# Side-chain replacements in a nanobody against an actinomycete carrier domain

The target, a carrier domain-containing protein from Actinomycetes: MSAPVASAAAVTVADRVRVALRLQFGALVDPVGADDLLSDALGDRYDSLAALECVCRIESTFGIEVDFVEHDIRHHFSTLRLIAEFVAERLEDLAVLGGATDS

The starting nanobody: QVQLVESGGGLVQAGGSLRLSCAASGFTVSDSFMYWYRQAPGKEREWVAAIKPRTGSTEYADSVKGRFTISRDNAKNTVYLQMNSLKPEDTAVYYCYVPGKEGYWGQGTQVTVSA

Modelled complex:
Amino acid sequence: MSAPVASAAAVTVADRVRVALRLQFGALVDPVGADDLLSDALGDRYDSLAALECVCRIESTFGIEVDFVEHDIRHHFSTLRLIAEFVAERLEDLAVLGGATDS
Amino acid sequence: QVQLVESGGGLVQAGGSLRLSCAASGFTVSDSFMYWYRQAPGKEREWVAAIKPRTGSTEYADSVKGRFTISRDNAKNTVYLQMNSLKPEDTAVYYCYVPGKEGYWGQGTQVTVSA
């Protein structure tokens, strides 16, 4: 990894997820609470295509890969909290695998 | 069909108050998230306040917390924005917004706060 990002080290996964969704939805995501259904709070702007775009953006932001066959994307990407929890789990899995391979 | 009609904007001196109204038709305001946004010239549209379906829980942008209050009158199917302690920085066109097909915005109402 490049030089440490001290401010990013203090920033939670949830905060980074919100920033990533703000790139996609702009100010429309600002009122959305962590437990609000995105499909309700954003309406038809959060349709199936937008959810797939959100997955791609999250993959790029966090350096993770999402397996659509293995994971219920509709569930995991239904709220900001669930997205953050999914990302945190994927990052933890990567950390375990990285430790196991001993660089 | 969904319609949102804002009213109540105008010219007011700094420190003054205004109440904006958003009359809704084609849906029930208490069944939906309802939002106020604003847009100053040359700036991006920004969120101001939200009121949630059923419970009526409210949220506010930091810049307006303690000064603005969103509310609704279900009998009139209308959402309000009470704006107190207005500042020149609050000058903008204010829009009511409901999530839905293609995003339903009102025409907006101009608020101008003079120093």

The site on the target combined helical residues (Ala27, Leu28, Asp30, Asp40, Ala41, Leu42) with loop residues including Pro31, Asp36, Gly43, Asp44 and Arg45. It thus offered small hydrophobic patches among acidic side chains.

The nanobody, numbered sequentially rather than by an antibody scheme, met it with Phe33 and Tyr35 of CDR1, Lys52 of CDR2, and Tyr97, Pro99, Lys101 and Glu102 of CDR3. In its framework, Tyr37 hydrogen-bonded to the backbone of target Ala27 and packed against Ala27 and Leu28, Trp47 covered Asp30 and Pro31, and Trp105 lay against Leu28.

All structures and binding effects described here were predicted by computer, and none is an experimental result. Each mutant was built from the baseline, the best design up to that point, and compared with it.

## The CDR3 loop

The mutant carrying G100D and E102R outperformed the starting nanobody in silico by a wide margin. Gly100 had only grazed target Gly43 and Asp44, and Asp100 made no lasting contact. Position 102 traded a backbone hydrogen bond with target Asp44 for one with Arg45, while the nanobody's Lys101 gained a main-chain-to-main-chain bond with Asp44. The loop may have settled better against the target, although neither replacement could be credited alone. Both entered the baseline.

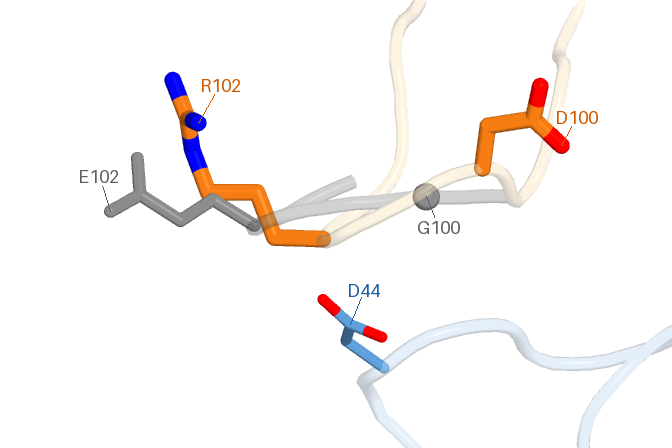
G100D and E102R near target Asp44, with old side chains in gray, new ones in orange and target residues in blue. Each close-up shows one of several predicted models, with close polar atoms joined by dashes; the text counts only contacts that most of the models share.

## Position 33 and the surrounding face

F33K with P99H underperformed severely in silico. The nanobody's Phe33 had lain across target Asp36, Asp40 and Ala41, and its Pro99 against Ala41 and Leu42. The mutant had no reliable binding pose. Lysine might seem a natural partner for aspartates, but it lacks the flat packing surface of a ring.

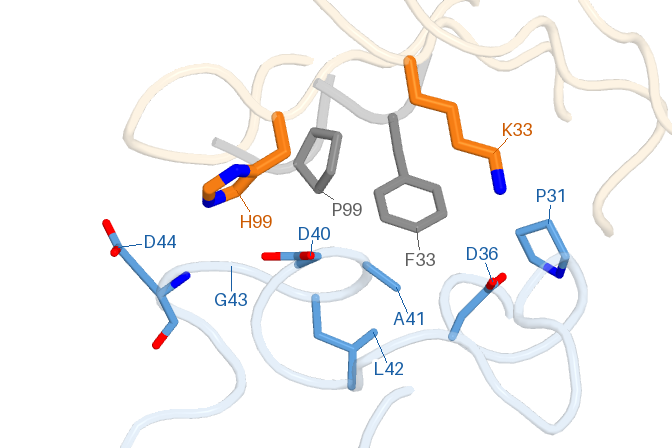
F33K and P99H with target Pro31, Asp36 and Asp40 through Asp44.

F33M and P99L together also fell far short of the baseline in silico. Both positions stayed hydrophobic, yet the model could not place the nanobody with confidence. This suggested that the surface around target Ala41 called for particular shapes as well as nonpolar character.

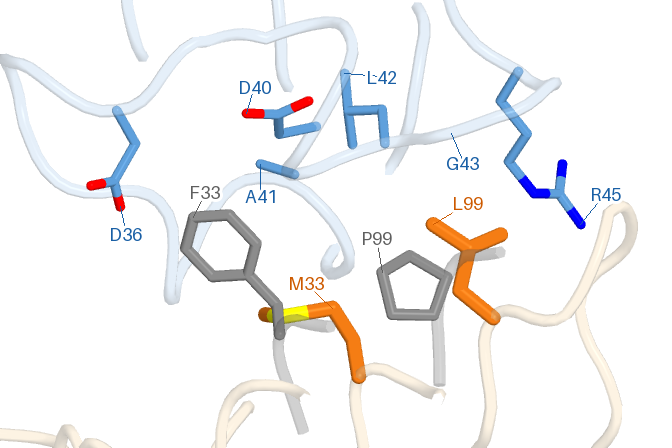
F33M and P99L beside target Asp36, Asp40 through Gly43, and Arg45.

Pairing F33I with A50I produced a mutant that greatly underperformed in silico. Ala50, in CDR2, had just brushed target Pro31, so isoleucine might have filled a gap there. No dependable pose emerged, however, and crowding at position 50 could not be distinguished from loss of the Phe33 ring.

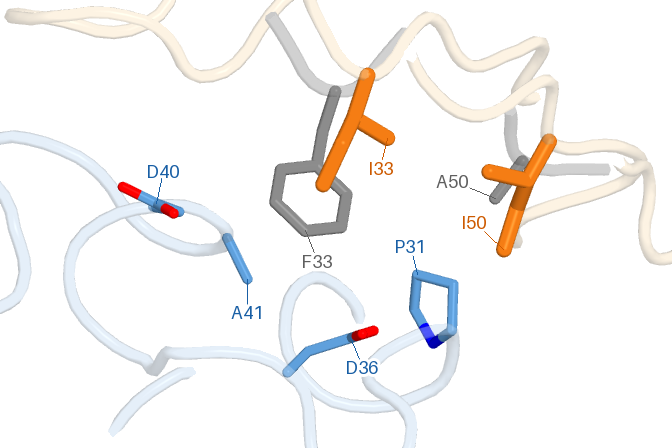
F33I and A50I near target Pro31, Asp36, Asp40 and Ala41.

The F33L and Y35T mutant likewise underperformed by a large margin in silico, and its placement was uncertain. The nanobody's Tyr35 had done double duty, packing on target Pro31 and hydrogen-bonding to the backbone of Ala41. Threonine also has a hydroxyl, but probably holds it too close to the main chain to span that distance.

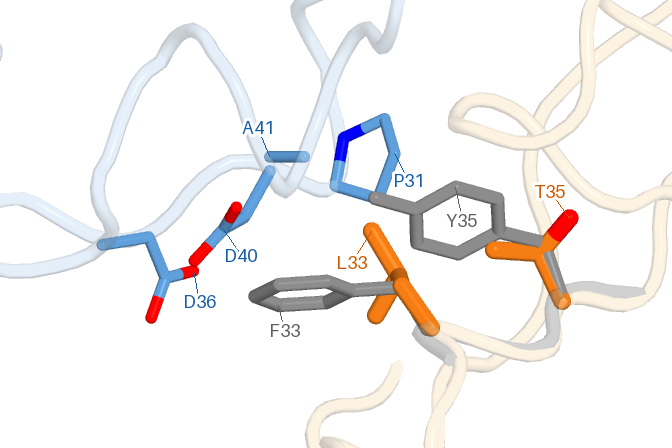
F33L and Y35T, overlaid on the earlier design's pose, with target Pro31, Asp36, Asp40 and Ala41.

## CDR2 and the contacts with Asp44 and Arg45

T55D combined with R102M outperformed the baseline in silico. Position 55, in CDR2, had no stable target contact as either threonine or aspartate. Met102 kept the backbone hydrogen bond to target Arg45 and added packing against Asp44 and Arg45. A flexible, uncharged side chain can lie along the carbon-rich stems of charged residues without repelling either, which may have helped, although an indirect effect of Asp55 remained possible. Both replacements were carried forward.

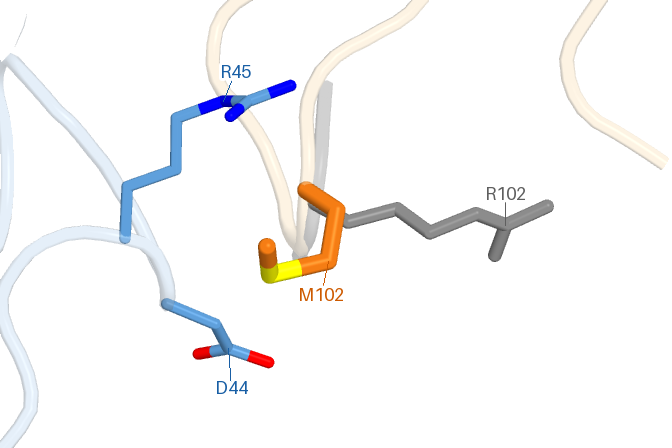
R102M next to target Asp44 and Arg45.

With F33N and K101H, the nanobody underperformed in silico. Asn33 hydrogen-bonded to the backbone of target Asp40 in place of the ring's broad packing, and His101 only skimmed Asp44, losing the main-chain bond. Elsewhere, the nanobody's Met102 let go of Arg45 and formed a backbone hydrogen bond with Asp44, while Tyr37 lost a contact it had been making with Pro31. The new polar contacts apparently did not make up for these losses.

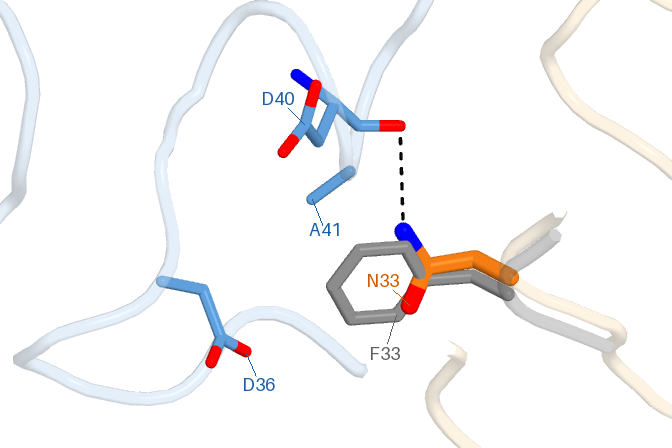
F33N against target Asp36, Asp40 and Ala41.

## The surface around Pro31, Ala41 and Leu42

A mutant bearing A50Q and P99W underperformed heavily in silico and gave no trustworthy pose. Both replacements added bulk, one beside target Pro31 and the other where the compact Pro99 had met Ala41 and Leu42. A lack of room was a plausible explanation.

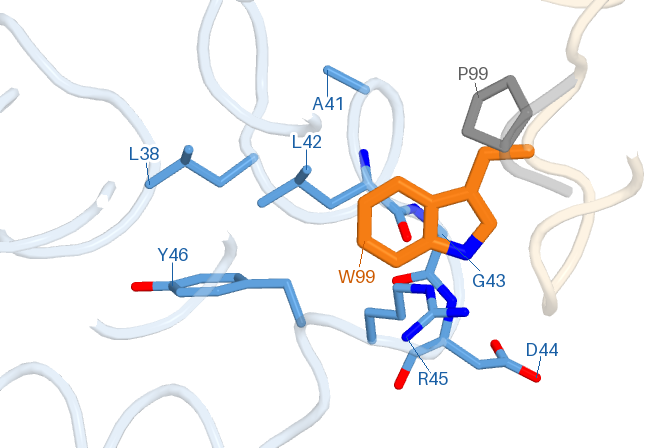
P99W, overlaid on the earlier design's pose, with target Leu38 and Ala41 through Tyr46.

F33Y plus P99Q trailed the baseline badly in silico, again without a well-defined complex. Tyrosine preserved the ring that had covered target Asp36, Asp40 and Ala41, whereas glutamine put a flexible, polar chain where proline had met Ala41 and Leu42. The change at position 99 was the more drastic, but the added hydroxyl could not be cleared of blame.

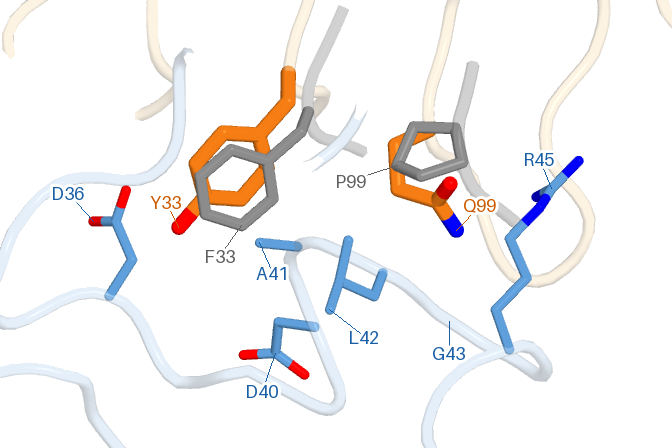
F33Y and P99Q beside target Asp36, Asp40 through Gly43, and Arg45.

Y35M and Y97I led to substantial underperformance in silico. The nanobody's Tyr97 had packed on target Leu28, and methionine could not reproduce the hydroxyl bond from Tyr35 to the Ala41 backbone. With no credible pose, aliphatic side chains seemed poor substitutes for this pair of rings.

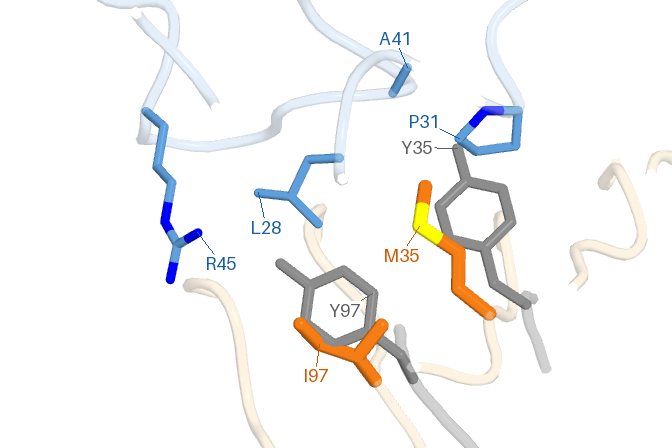
Y35M and Y97I with target Leu28, Pro31, Ala41 and Arg45.

The A50Y and P99V mutant underperformed sharply in silico and could not be positioned reliably. Valine is close to proline in size, but lacks the ring that restrains the backbone, which may have mattered for packing on target Ala41 and Leu42. Tyrosine may also have been too large beside Pro31.

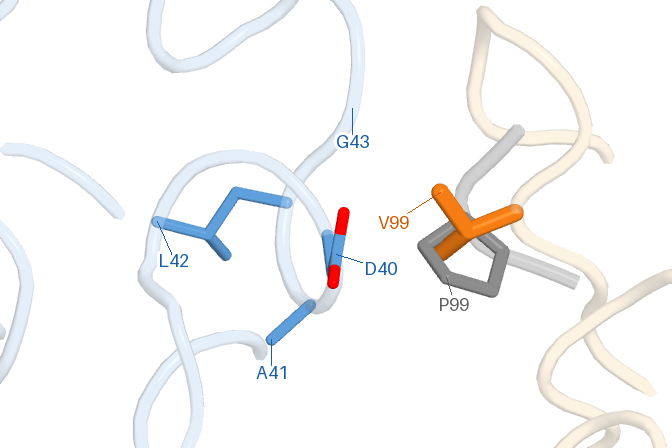
P99V near target Asp40, Ala41, Leu42 and Gly43.

## Position 52 and the CDR3 loop

K52R together with D100I outperformed the baseline in silico. Lys52 had packed against target Asp36 and formed a salt bridge with it, and Arg52 retained the salt bridge. Arginine's flat guanidinium group can pair especially well with a carboxylate, which might have contributed. Ile100, like Asp100, had no persistent target contact, and the nanobody's Tyr37 lost its packing on Pro31, so the contacts did not clearly explain the gain. This mutant became the baseline.

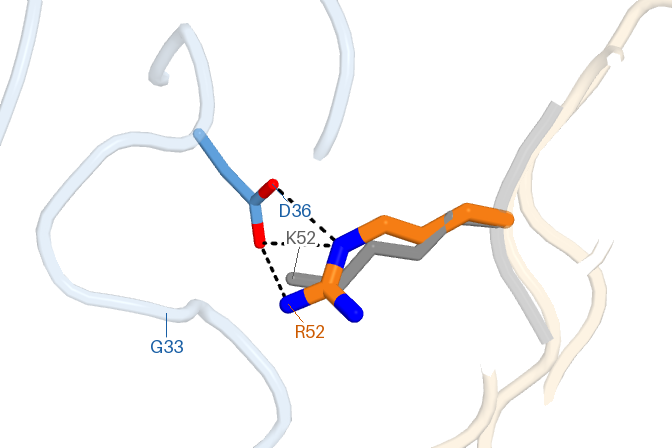
K52R with target Gly33 and Asp36.

Introducing R52H and K101T made the nanobody underperform by a wide margin in silico. His52, shorter than arginine and usually uncharged, made only glancing contact with target Asp36, and the salt bridge was gone. Thr101 preserved the main-chain bond to Asp44. The lost charge pair was therefore the likelier cause, though the replacements were not tested separately.

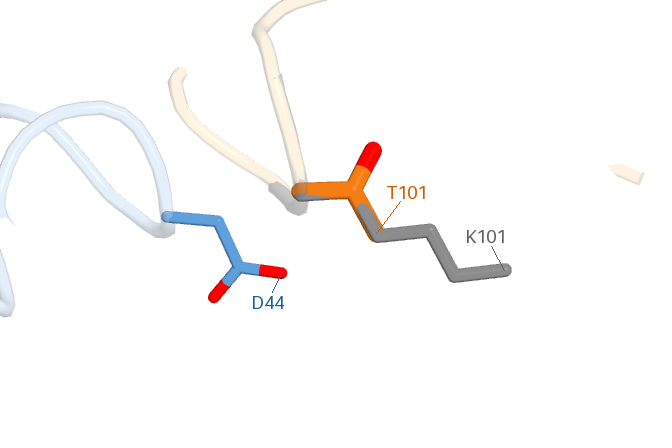
K101T beside target Asp44.

## The aromatic face and its CDR3 neighbors

F33S with Y97S greatly underperformed in silico, leaving the binding mode unresolved. Serine offered little to replace either the ring over target Asp36, Asp40 and Ala41 or the ring against Leu28. The mutant presumably lost packing at separate parts of the site at once.

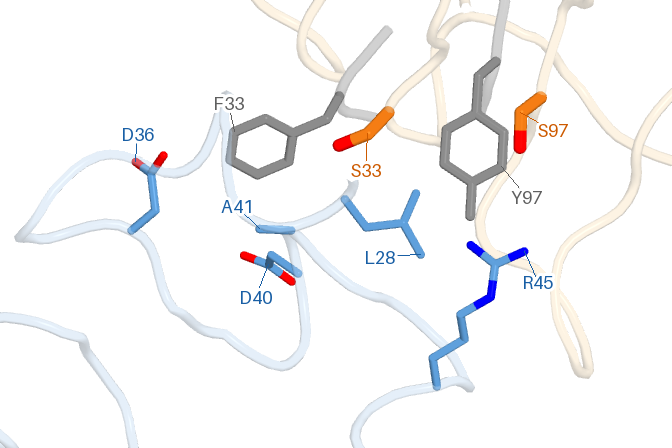
F33S and Y97S with target Leu28, Asp36, Asp40, Ala41 and Arg45.

The K101N and M102R mutant roughly matched the baseline in silico. Asn101 maintained the main-chain bond to target Asp44, an interaction that does not require lysine's charge. Arg102 kept the backbone hydrogen bond and packing with target Arg45, but no longer packed on Asp44 and brought like charges close together. The even outcome cautioned against treating methionine as essential at position 102. Neither replacement was adopted.

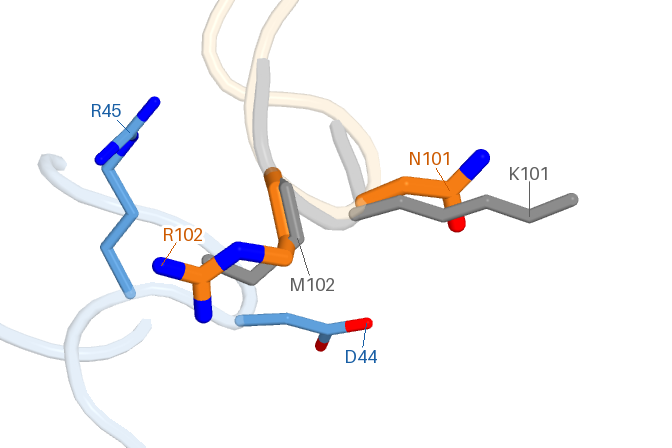
K101N and M102R near target Asp44 and Arg45.

Combining F33A and Y35G caused a steep drop below the baseline in silico. These replacements stripped CDR1 of the rings that had covered target Pro31, Asp36, Asp40 and Ala41, along with the hydroxyl that reached the Ala41 backbone. No convincing pose remained, probably because too little surface was left to fit the site.

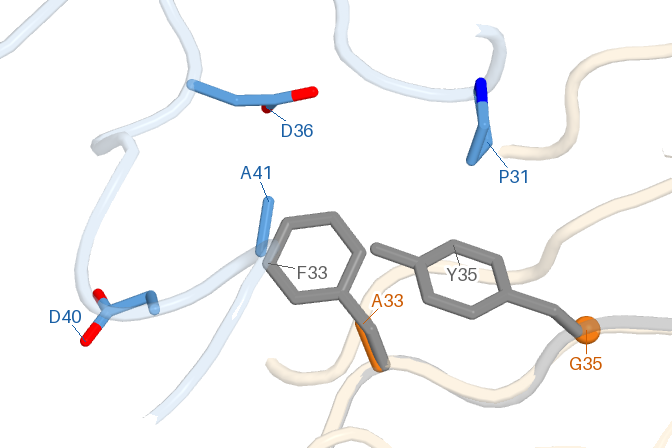
F33A and Y35G, overlaid on the earlier design's pose, with target Pro31, Asp36, Asp40 and Ala41.

Y35K and P99G jointly underperformed to a large degree in silico, and the complex was poorly determined. Lysine introduced a charge where tyrosine had met nonpolar target Pro31. Glycine removed proline's packing on Ala41 and Leu42 and probably loosened CDR3. Shrinking position 99 was thus no more successful than enlarging it, at least in these pairings.

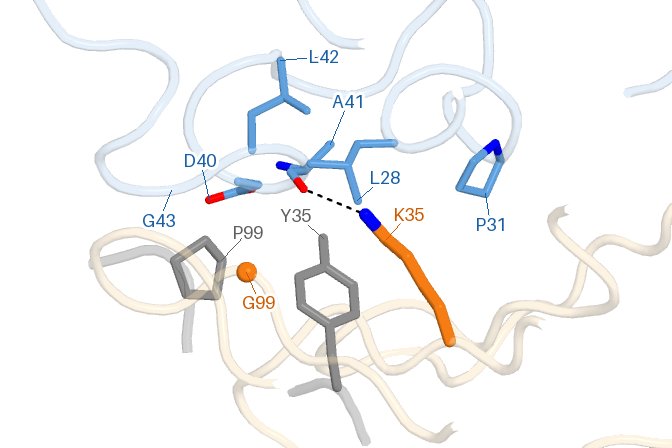
Y35K and P99G with target Leu28, Pro31 and Asp40 through Gly43.

When Y35K was paired with Y97S, the mutant also underperformed severely in silico. Pro99 was intact here, yet the model still found no secure placement. Putting charged and polar groups in place of the rings facing target Pro31 and Leu28 likely left these hydrophobic residues poorly covered.

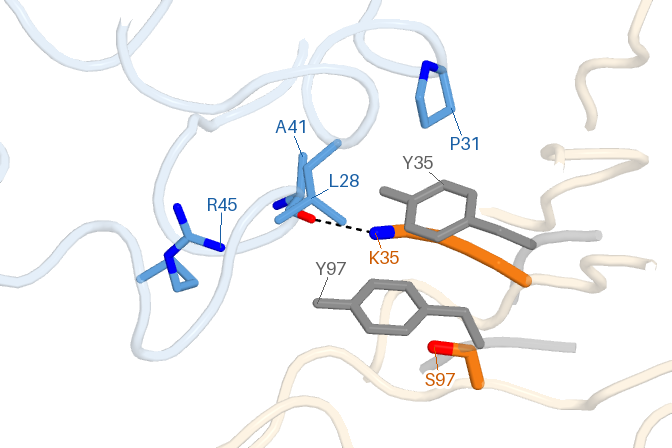
Y35K and Y97S near target Leu28, Pro31, Ala41 and Arg45.

Y35W with Y97V fell well below the baseline in silico and yielded no reliable pose. Tryptophan kept position 35 aromatic, but it is broader than tyrosine and lacks the hydroxyl that had bonded to target Ala41. Valine may have been too short to reach Leu28. Either change could have disrupted the fit.

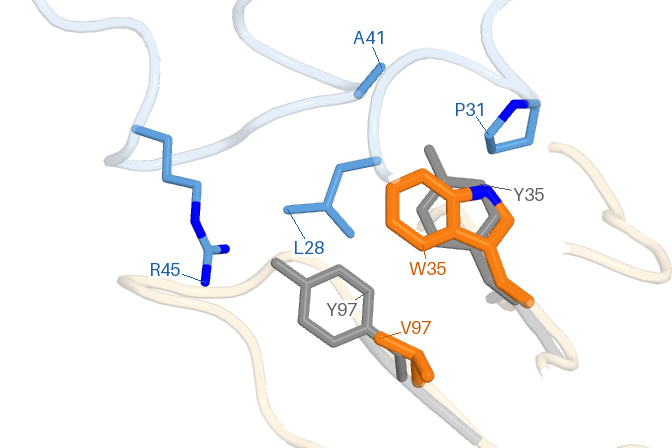
Y35W and Y97V beside target Leu28, Pro31, Ala41 and Arg45.

## What the target wanted from a binder

The best design overall carried K52R, T55D, G100I and E102M relative to the start. It far outperformed the starting nanobody in silico, with a confidently predicted interface.

Its sequence: QVQLVESGGGLVQAGGSLRLSCAASGFTVSDSFMYWYRQAPGKEREWVAAIRPRDGSTEYADSVKGRFTISRDNAKNTVYLQMNSLKPEDTAVYYCYVPIKMGYWGQGTQVTVSA

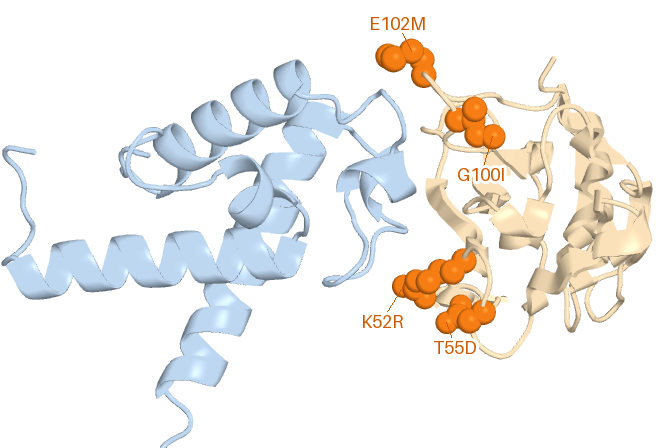
The whole final complex, with the target in pale blue, the nanobody in pale orange and side chains that differ from the start as orange spheres.

The predictions favored keeping a closely fitted, largely aromatic center on the nanobody: Phe33 over target Asp36, Asp40 and Ala41, Tyr35 on Pro31 with its hydrogen bond to Ala41, Tyr97 on Leu28, and compact Pro99 against Ala41 and Leu42. Every mutant that altered any of these underperformed, although paired replacements left individual contributions uncertain. The framework's Tyr37, Trp47 and Trp105 completed the surface but were never varied.

Around that center, the predictions favored a long, positively charged side chain at position 52 for target Asp36, with arginine in the best design. Positions 101 and 102 appeared to need their backbone hydrogen bonds to Asp44 and Arg45 more than any particular side chain, with Lys101 and Met102 serving well. Positions 55 and 100 accepted changes without forming steady contacts. The modelled results argued against removing or reshaping the central rings, replacing Pro99, enlarging Ala50 (tested only alongside other central changes), or giving up the salt bridge to Asp36.